Engineer: The target is a BspA family leucine-rich repeat surface protein from Olsenella sp. AM30-3LB.

Target sequence, possibly a single domain: HFDTSQVTDMRWMFRGCESLTSLDVSSFDTSEVTDMDYMFYDCRSLTLLDVSHFDTSKVTSMRNMFYDCSSLNKITFGDKFVIN

Starting antibody Fv: VH: EVQLQESGPSLVKPSQTLSLTCSVTGDVPKGDKWSWIRKFPGNKLEYMGYISHSGDTYYHPSLKSRISITRDTSKNQHYLQLSSVTTEDTATYYCANRPLSYWGEGTLVTVSA VL: DIVLTQSPATLSVTPGDSVSLSCRASQSDDIVLHWYQQKSHESPRLLIKYADELMSGIPSRFSGSGSGTDFTLSINSVETEDFGMYFCQQNDQLPLTFGGGTKLEIK

The two are predicted to dock like this:
Amino acid sequence: HFDTSQVTDMRWMFRGCESLTSLDVSSFDTSEVTDMDYMFYDCRSLTLLDVSHFDTSKVTSMRNMFYDCSSLNKITFGDKFVIN
Amino acid sequence: EVQLQESGPSLVKPSQTLSLTCSVTGDVPKGDKWSWIRKFPGNKLEYMGYISHSGDTYYHPSLKSRISITRDTSKNQHYLQLSSVTTEDTATYYCANRPLSYWGEGTLVTVSA
Amino acid sequence: DIVLTQSPATLSVTPGDSVSLSCRASQSDDIVLHWYQQKSHESPRLLIKYADELMSGIPSRFSGSGSGTDFTLSINSVETEDFGMYFCQQNDQLPLTFGGGTKLEIK
């Protein structure tokens, strides 16, 4: 269990998790995060992702956040997920 | 582990269609895209395009009018066709997965009258 | 297209020398950059992912550094098996592009 309540930078966090078929990020607190560039870059086996609890209101950059997530069928976004 | 092997004619005449096969063996990660790359004399590498596991394609804009990448999933093969070739298409052709971690051995194709 | 400029074009060295190879990208943002080695009559081999992540099985004398637009591949104490071509490659946007290569050759 990882406390992310003070984390501001989530760049690359799951970069290159090529074999990962599922990922539970429900415990993440993103309310202070400013950078999500490449966060799920090349998670090519991931089929579903639930980020409905992500608060991106302070996020200034999401470049290539889901680049090459070629198996991804569904992403669930929440009310606080804004695209800047 | 993934192994790739290119096959096809090594000599093609100008204006003909260059046709190559890539045979893939081993454990293929779901979601990999299958790429063609060529290396010109003088060591210049050019990414030509890909076909995905779902059949979607990407082609380099400079080749888009002449290139076709197709596949036969029952044989674990994918194919490159490049029409209307000229001597400038002479190169060593490689197939590779994307993100280019596994490459085939390469096959030299010479375009000459 | 992202243009990758590698320098020098050729490095002539004696085994035991240490060398650095440069790759510069044409855009101002960080890019996803990988390094490949290609020996004579072989296909390219991935050496380093993400600028600095050494692939399993690659000797520790190889290392990568850099960010943004300027990247370096370093070889500490070159061995005879290291001679060949080295390419940088960006995996940030299509079309994927390669640098022009640096030839590492025996002096």

Analyst: All the structures and binding effects discussed here are predicted rather than measured.

Engineer: Numbering sequentially along each chain, the first step is light-chain K49N, in the framework. How does it fare?

Analyst: It ranks worse than the starting design, which remains the current lead. A long, positive side chain becomes a shorter, neutral amide. Neither design can be placed reliably on the target, so contacts cannot explain the drop.

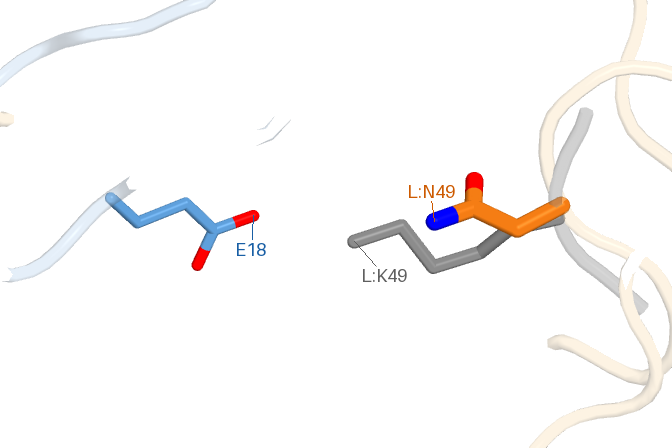
Light-chain K49N with target E18, showing the old side chain in gray, the new one in orange and the target in blue. The close-ups each come from a single predicted structure, whose polar contacts are dashed; the text follows the consensus of the predictions, so the two can differ.

Engineer: What about light-chain Y50L, in CDR-L2?

Analyst: The predicted effect is negative. Leucine is hydrophobic but lacks tyrosine's aromatic ring and hydroxyl. Either loss might matter, although the binding arrangement is uncertain both before and after the change.

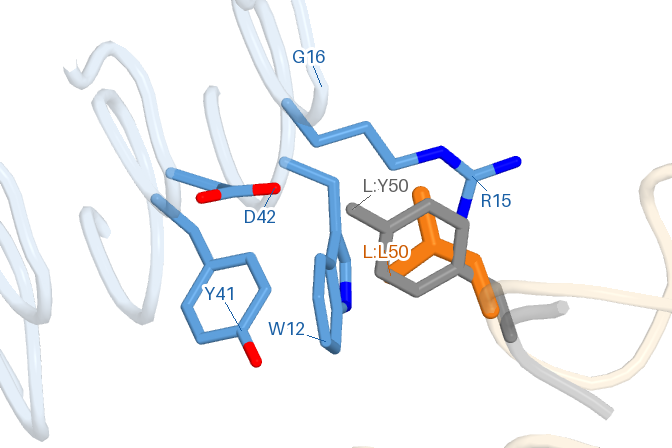
Light-chain Y50L with target W12, R15, Y41 and D42.

Engineer: And histidine at the same position, light-chain Y50H?

Analyst: That is also inferior to the start by the score. Histidine offers a smaller, more polar ring, and still no dependable pose emerges. Together, the two substitutions suggest that neither hydrophobicity nor a ring alone replaces tyrosine, which stays.

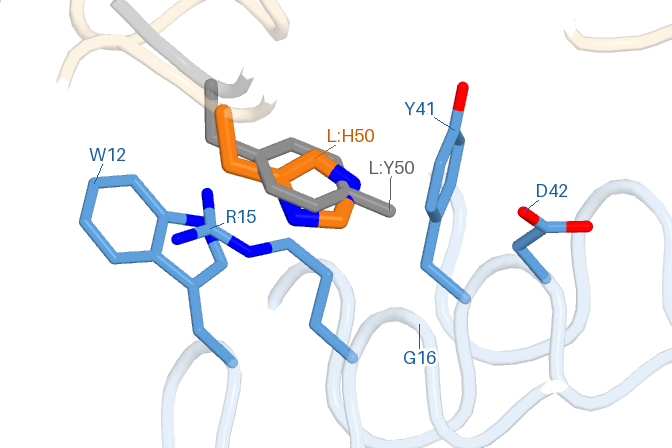
Light-chain Y50H beside target W12, R15, Y41 and D42.

Engineer: How does light-chain L94D, in CDR-L3, compare?

Analyst: It ranks better and becomes the current lead. With leucine there is no trustworthy placement to examine; with aspartate the Fv has one, in which the new residue just grazes target Y67. A small, charged group may suit a partly exposed position better than a hydrophobic one, but so faint a contact does not explain the gain by itself.

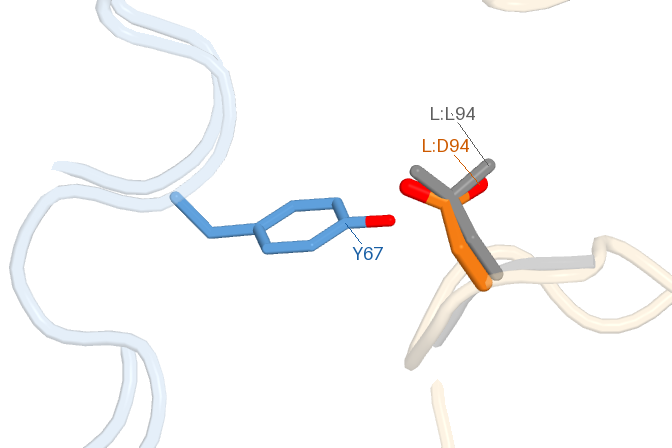
Light-chain L94D with target Y67.

Engineer: With that aspartate carried forward, what does heavy-chain G31F do in CDR-H1?

Analyst: The predicted effect is strongly negative. In the current lead, the glycine backbone hydrogen-bonds to target S70, whereas with phenylalanine the whole pose becomes uncertain. Glycine allows close approach and unusual backbone angles, and a bulky ring could interfere with either.

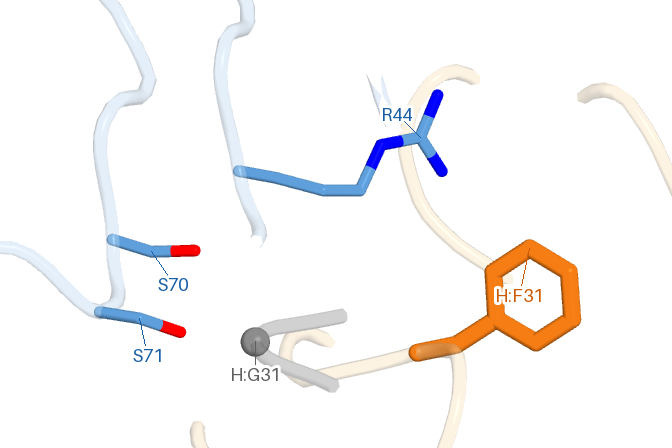
Heavy-chain G31F, with the variant laid onto the earlier design's pose, near target R44, S70 and S71.

Engineer: The next step is heavy-chain P99R, in CDR-H3. What happens?

Analyst: It ranks far worse. Proline rests against target R44, and the arginine variant has no reliable docking arrangement. The change removes a compact ring that restrains the loop and puts a long, positive side chain near another one. Lost shape, crowding or repulsion could each contribute.

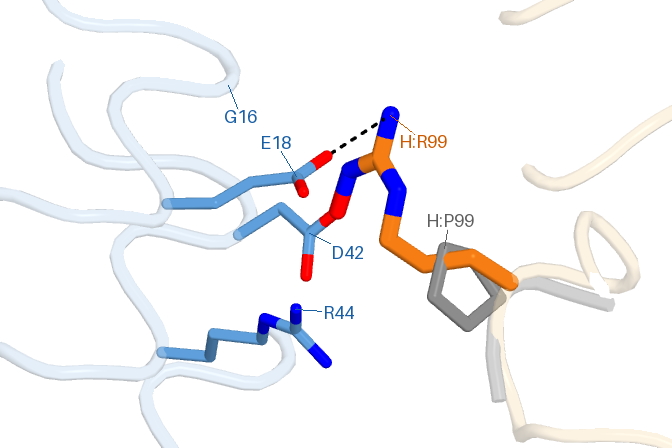
Heavy-chain P99R with target G16, E18, D42 and R44.

Engineer: What comes of light-chain N91Y, in CDR-L3?

Analyst: It ranks about the same, so the current lead keeps asparagine. That residue hydrogen-bonds to target Y41 through both backbone and side chain. Tyrosine retains the backbone bond, lies against target Y41, Y67 and D68, and hydrogen-bonds to that aspartate. Light-chain Y50 also gains contact with target W12. There appears to be room for a ring, but the added contacts may only offset the lost side-chain bond.

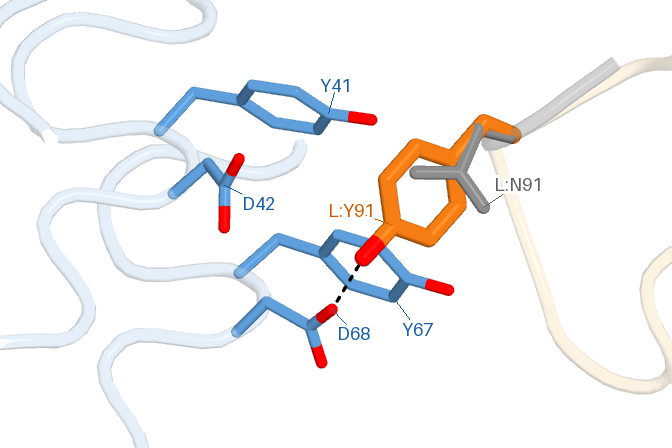
Light-chain N91Y among target Y41, D42, Y67 and D68.

Engineer: And light-chain D29E, in CDR-L1?

Analyst: The predicted effect is roughly neutral, and the change is not kept. Aspartate only brushes target R63, while glutamate, one carbon longer, reaches it to pack and form a salt bridge. The cost of ordering a flexible side chain and stripping water from the charges may cancel the attraction.

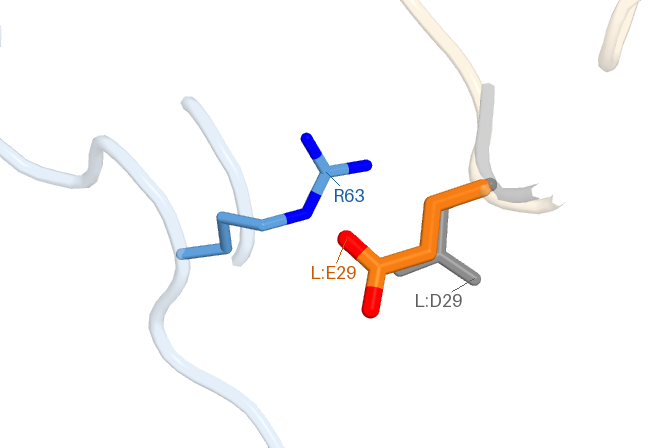
Light-chain D29E with target R63.

Engineer: Light-chain Y50H comes up again, now on the design carrying light-chain D94. What is the result?

Analyst: It is inferior to the current lead by the score. This time the tyrosine has identifiable partners, target R15 and Y41, while the histidine variant cannot be positioned with confidence. A broad aromatic face suits packing against arginine and another ring, which may be why neither histidine nor, earlier, leucine substitutes well.

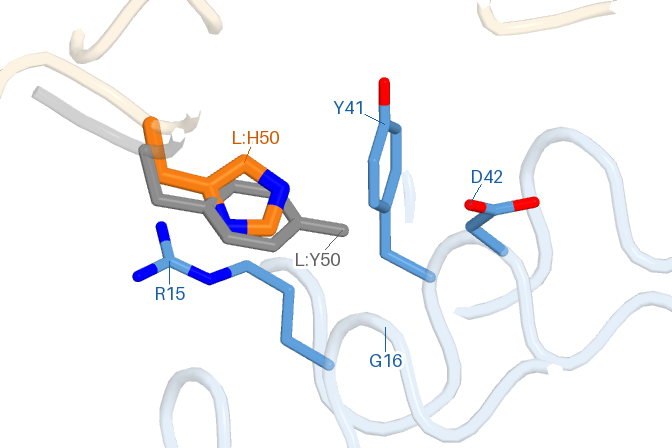
Light-chain Y50H with target R15, G16, Y41 and D42.

Engineer: How about heavy-chain K30Q, in CDR-H1?

Analyst: The two designs are about level by the score, and lysine stays. It skims target S45, T47 and S71, and glutamine makes similarly faint contact with target R44 and S45. The positive charge seems to contribute little at this peripheral position.

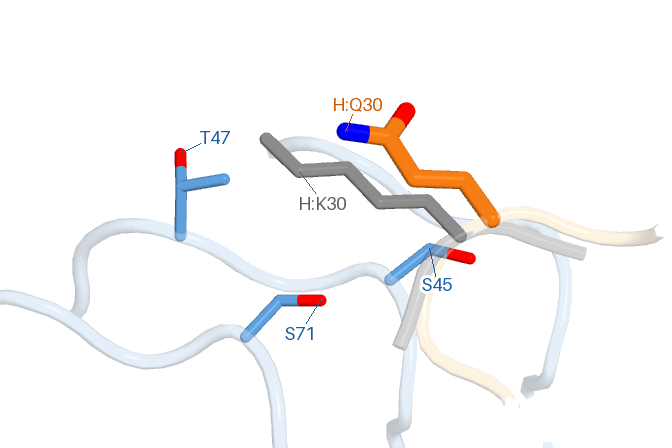
Heavy-chain K30Q near target S45, T47 and S71.

Engineer: Next door in that loop, what does heavy-chain G31D give?

Analyst: It ranks far below the current lead. Glycine's backbone bond to target S70 can no longer be assessed, because the variant has no convincing pose. Since a small acid and a large aromatic both fare badly, I infer that the position needs glycine's size or backbone freedom.

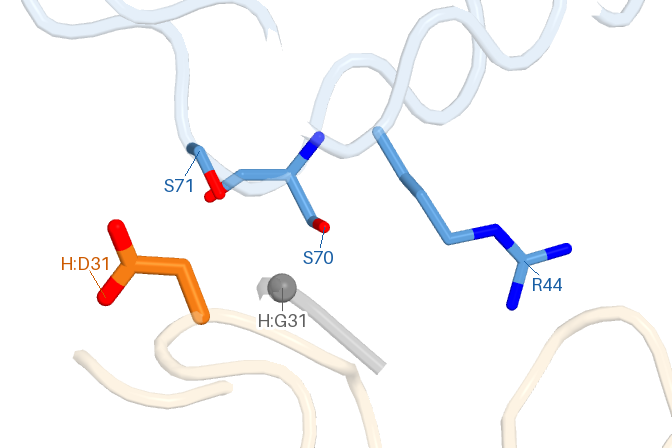
Heavy-chain G31D with target R44, S70 and S71.

Engineer: Back in CDR-H3, how does heavy-chain P99W do?

Analyst: By the score it is far inferior. Proline's fit against target R44 gives way to an uncertain placement of the Fv. Tryptophan is uncharged and often stacks well on arginine, so repulsion cannot account for both substitutions here. Excess bulk or the loss of proline's backbone constraint fits both.

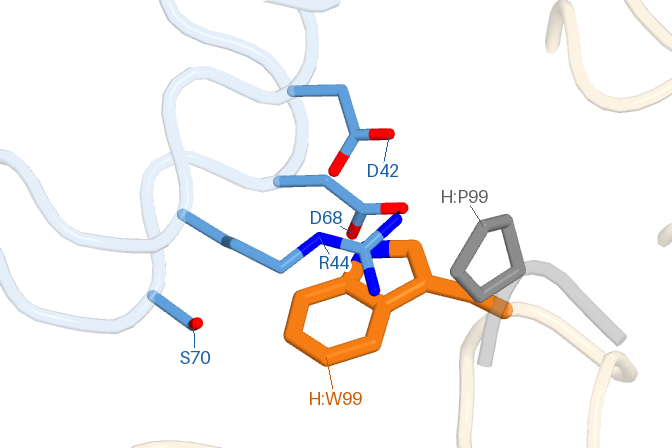
Heavy-chain P99W among target D42, R44, D68 and S70.

Engineer: What is the effect of light-chain D92L, in CDR-L3?

Analyst: The predicted effect is negative. Aspartate packs against and hydrogen-bonds to target Y38, forms a salt bridge with target R63, and bonds through its backbone to target N64. Leucine is similarly branched but cannot supply the side chain's polar interactions, which plausibly explains why the pose becomes doubtful.

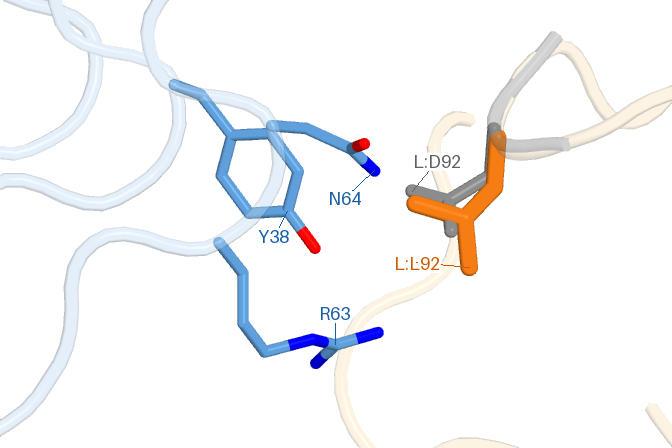
Light-chain D92L with target Y38, R63 and N64.

Engineer: And heavy-chain K33R, in CDR-H1?

Analyst: This one is superior by the score and becomes the current lead. Lysine already forms a salt bridge with target D68 and sits against target S70. Arginine keeps both interactions and adds packing against that aspartate, perhaps because its flat guanidinium group offers more surface with the same charge.

Elsewhere, heavy-chain D32 settles against target R44, heavy-chain H53 hydrogen-bonds to target S71, and light-chain Y50 meets target W12. Light-chain K49 loses a salt bridge with target E18. The benefit may therefore involve an adjustment across the interface.

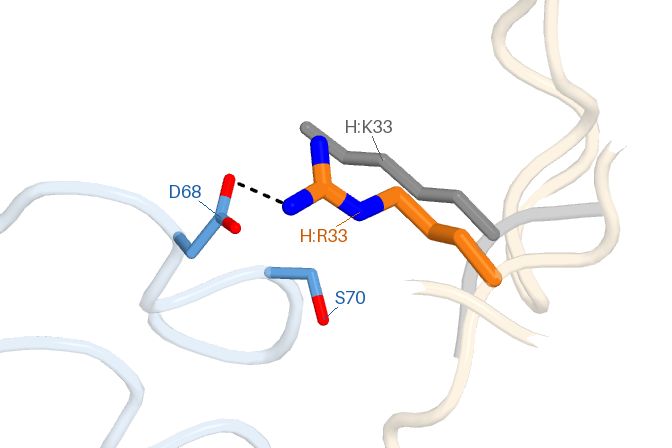
Heavy-chain K33R with target D68 and S70.

Engineer: On top of light-chain L94D and heavy-chain K33R, what does light-chain D29L do in CDR-L1?

Analyst: It ranks far better and is kept. The residue's own contacts hardly explain that: aspartate grazes target R63, and leucine only grazes target Y38. Its neighbors change more. Light-chain D30 gains a hydrogen bond to target W12 and packing against target Y38, while light-chain I31 comes to rest on target W12. In exchange, light-chain D30 loses its backbone bond to target R63, and heavy-chain D32 loses its packing against target R44.

Leucine may favor a loop shape that presents its neighbors to the target's aromatic rings. Glutamate, which keeps the charge, brings no such gain, although that comparison uses an earlier lead.

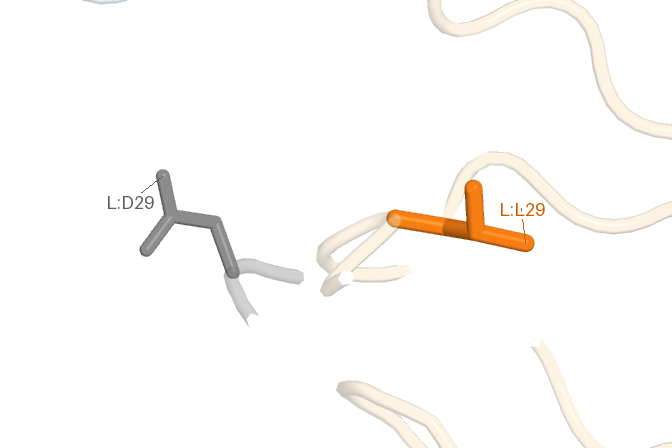
Light-chain D29L, with the old binder laid onto the new pose and no target residue close enough to be drawn.

Engineer: Which design is best overall?

Analyst: The one combining light-chain L94D, heavy-chain K33R and light-chain D29L. It ranks far better than the start, with moderate confidence in its predicted interface.

Its sequence: VH: EVQLQESGPSLVKPSQTLSLTCSVTGDVPKGDRWSWIRKFPGNKLEYMGYISHSGDTYYHPSLKSRISITRDTSKNQHYLQLSSVTTEDTATYYCANRPLSYWGEGTLVTVSA VL: DIVLTQSPATLSVTPGDSVSLSCRASQSLDIVLHWYQQKSHESPRLLIKYADELMSGIPSRFSGSGSGTDFTLSINSVETEDFGMYFCQQNDQDPLTFGGGTKLEIK

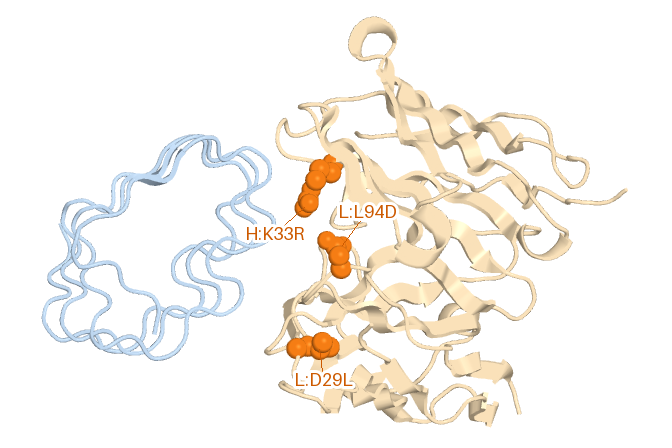
The whole final complex, with the target pale blue, the binder pale orange and side chains that differ from the start as orange spheres.

Engineer: So what does this target want from a binder?

Analyst: The predictions favor complementary charges and aromatic packing along the target's loops. Target D68 pairs with heavy-chain R33 and R98. The target's arginines take acids: R44 pairs with heavy-chain D32, and R11, R15 and R63 with light-chain D30, E53 and D92, respectively. Light-chain I31, V32 and Y50 supply hydrophobic surface for the patch formed by target W12, Y38 and Y41, while light-chain N91 and D94 hydrogen-bond to target Y41 and Y67, respectively. Several of these roles rest on modelled contacts alone, with no substitution to test them.

Among the positions varied, the predictions favor leucine at light-chain 29, tyrosine at light-chain 50, aspartate at light-chain 92 and 94, and arginine at heavy-chain 33. They argue most strongly against larger residues in place of heavy-chain G31 and P99, and also against leucine at those two aspartate positions. Extra contacts alone need not improve predicted binding: the favored design keeps its polar pairings and appears to benefit from loops shaped to fit the target's aromatic surface.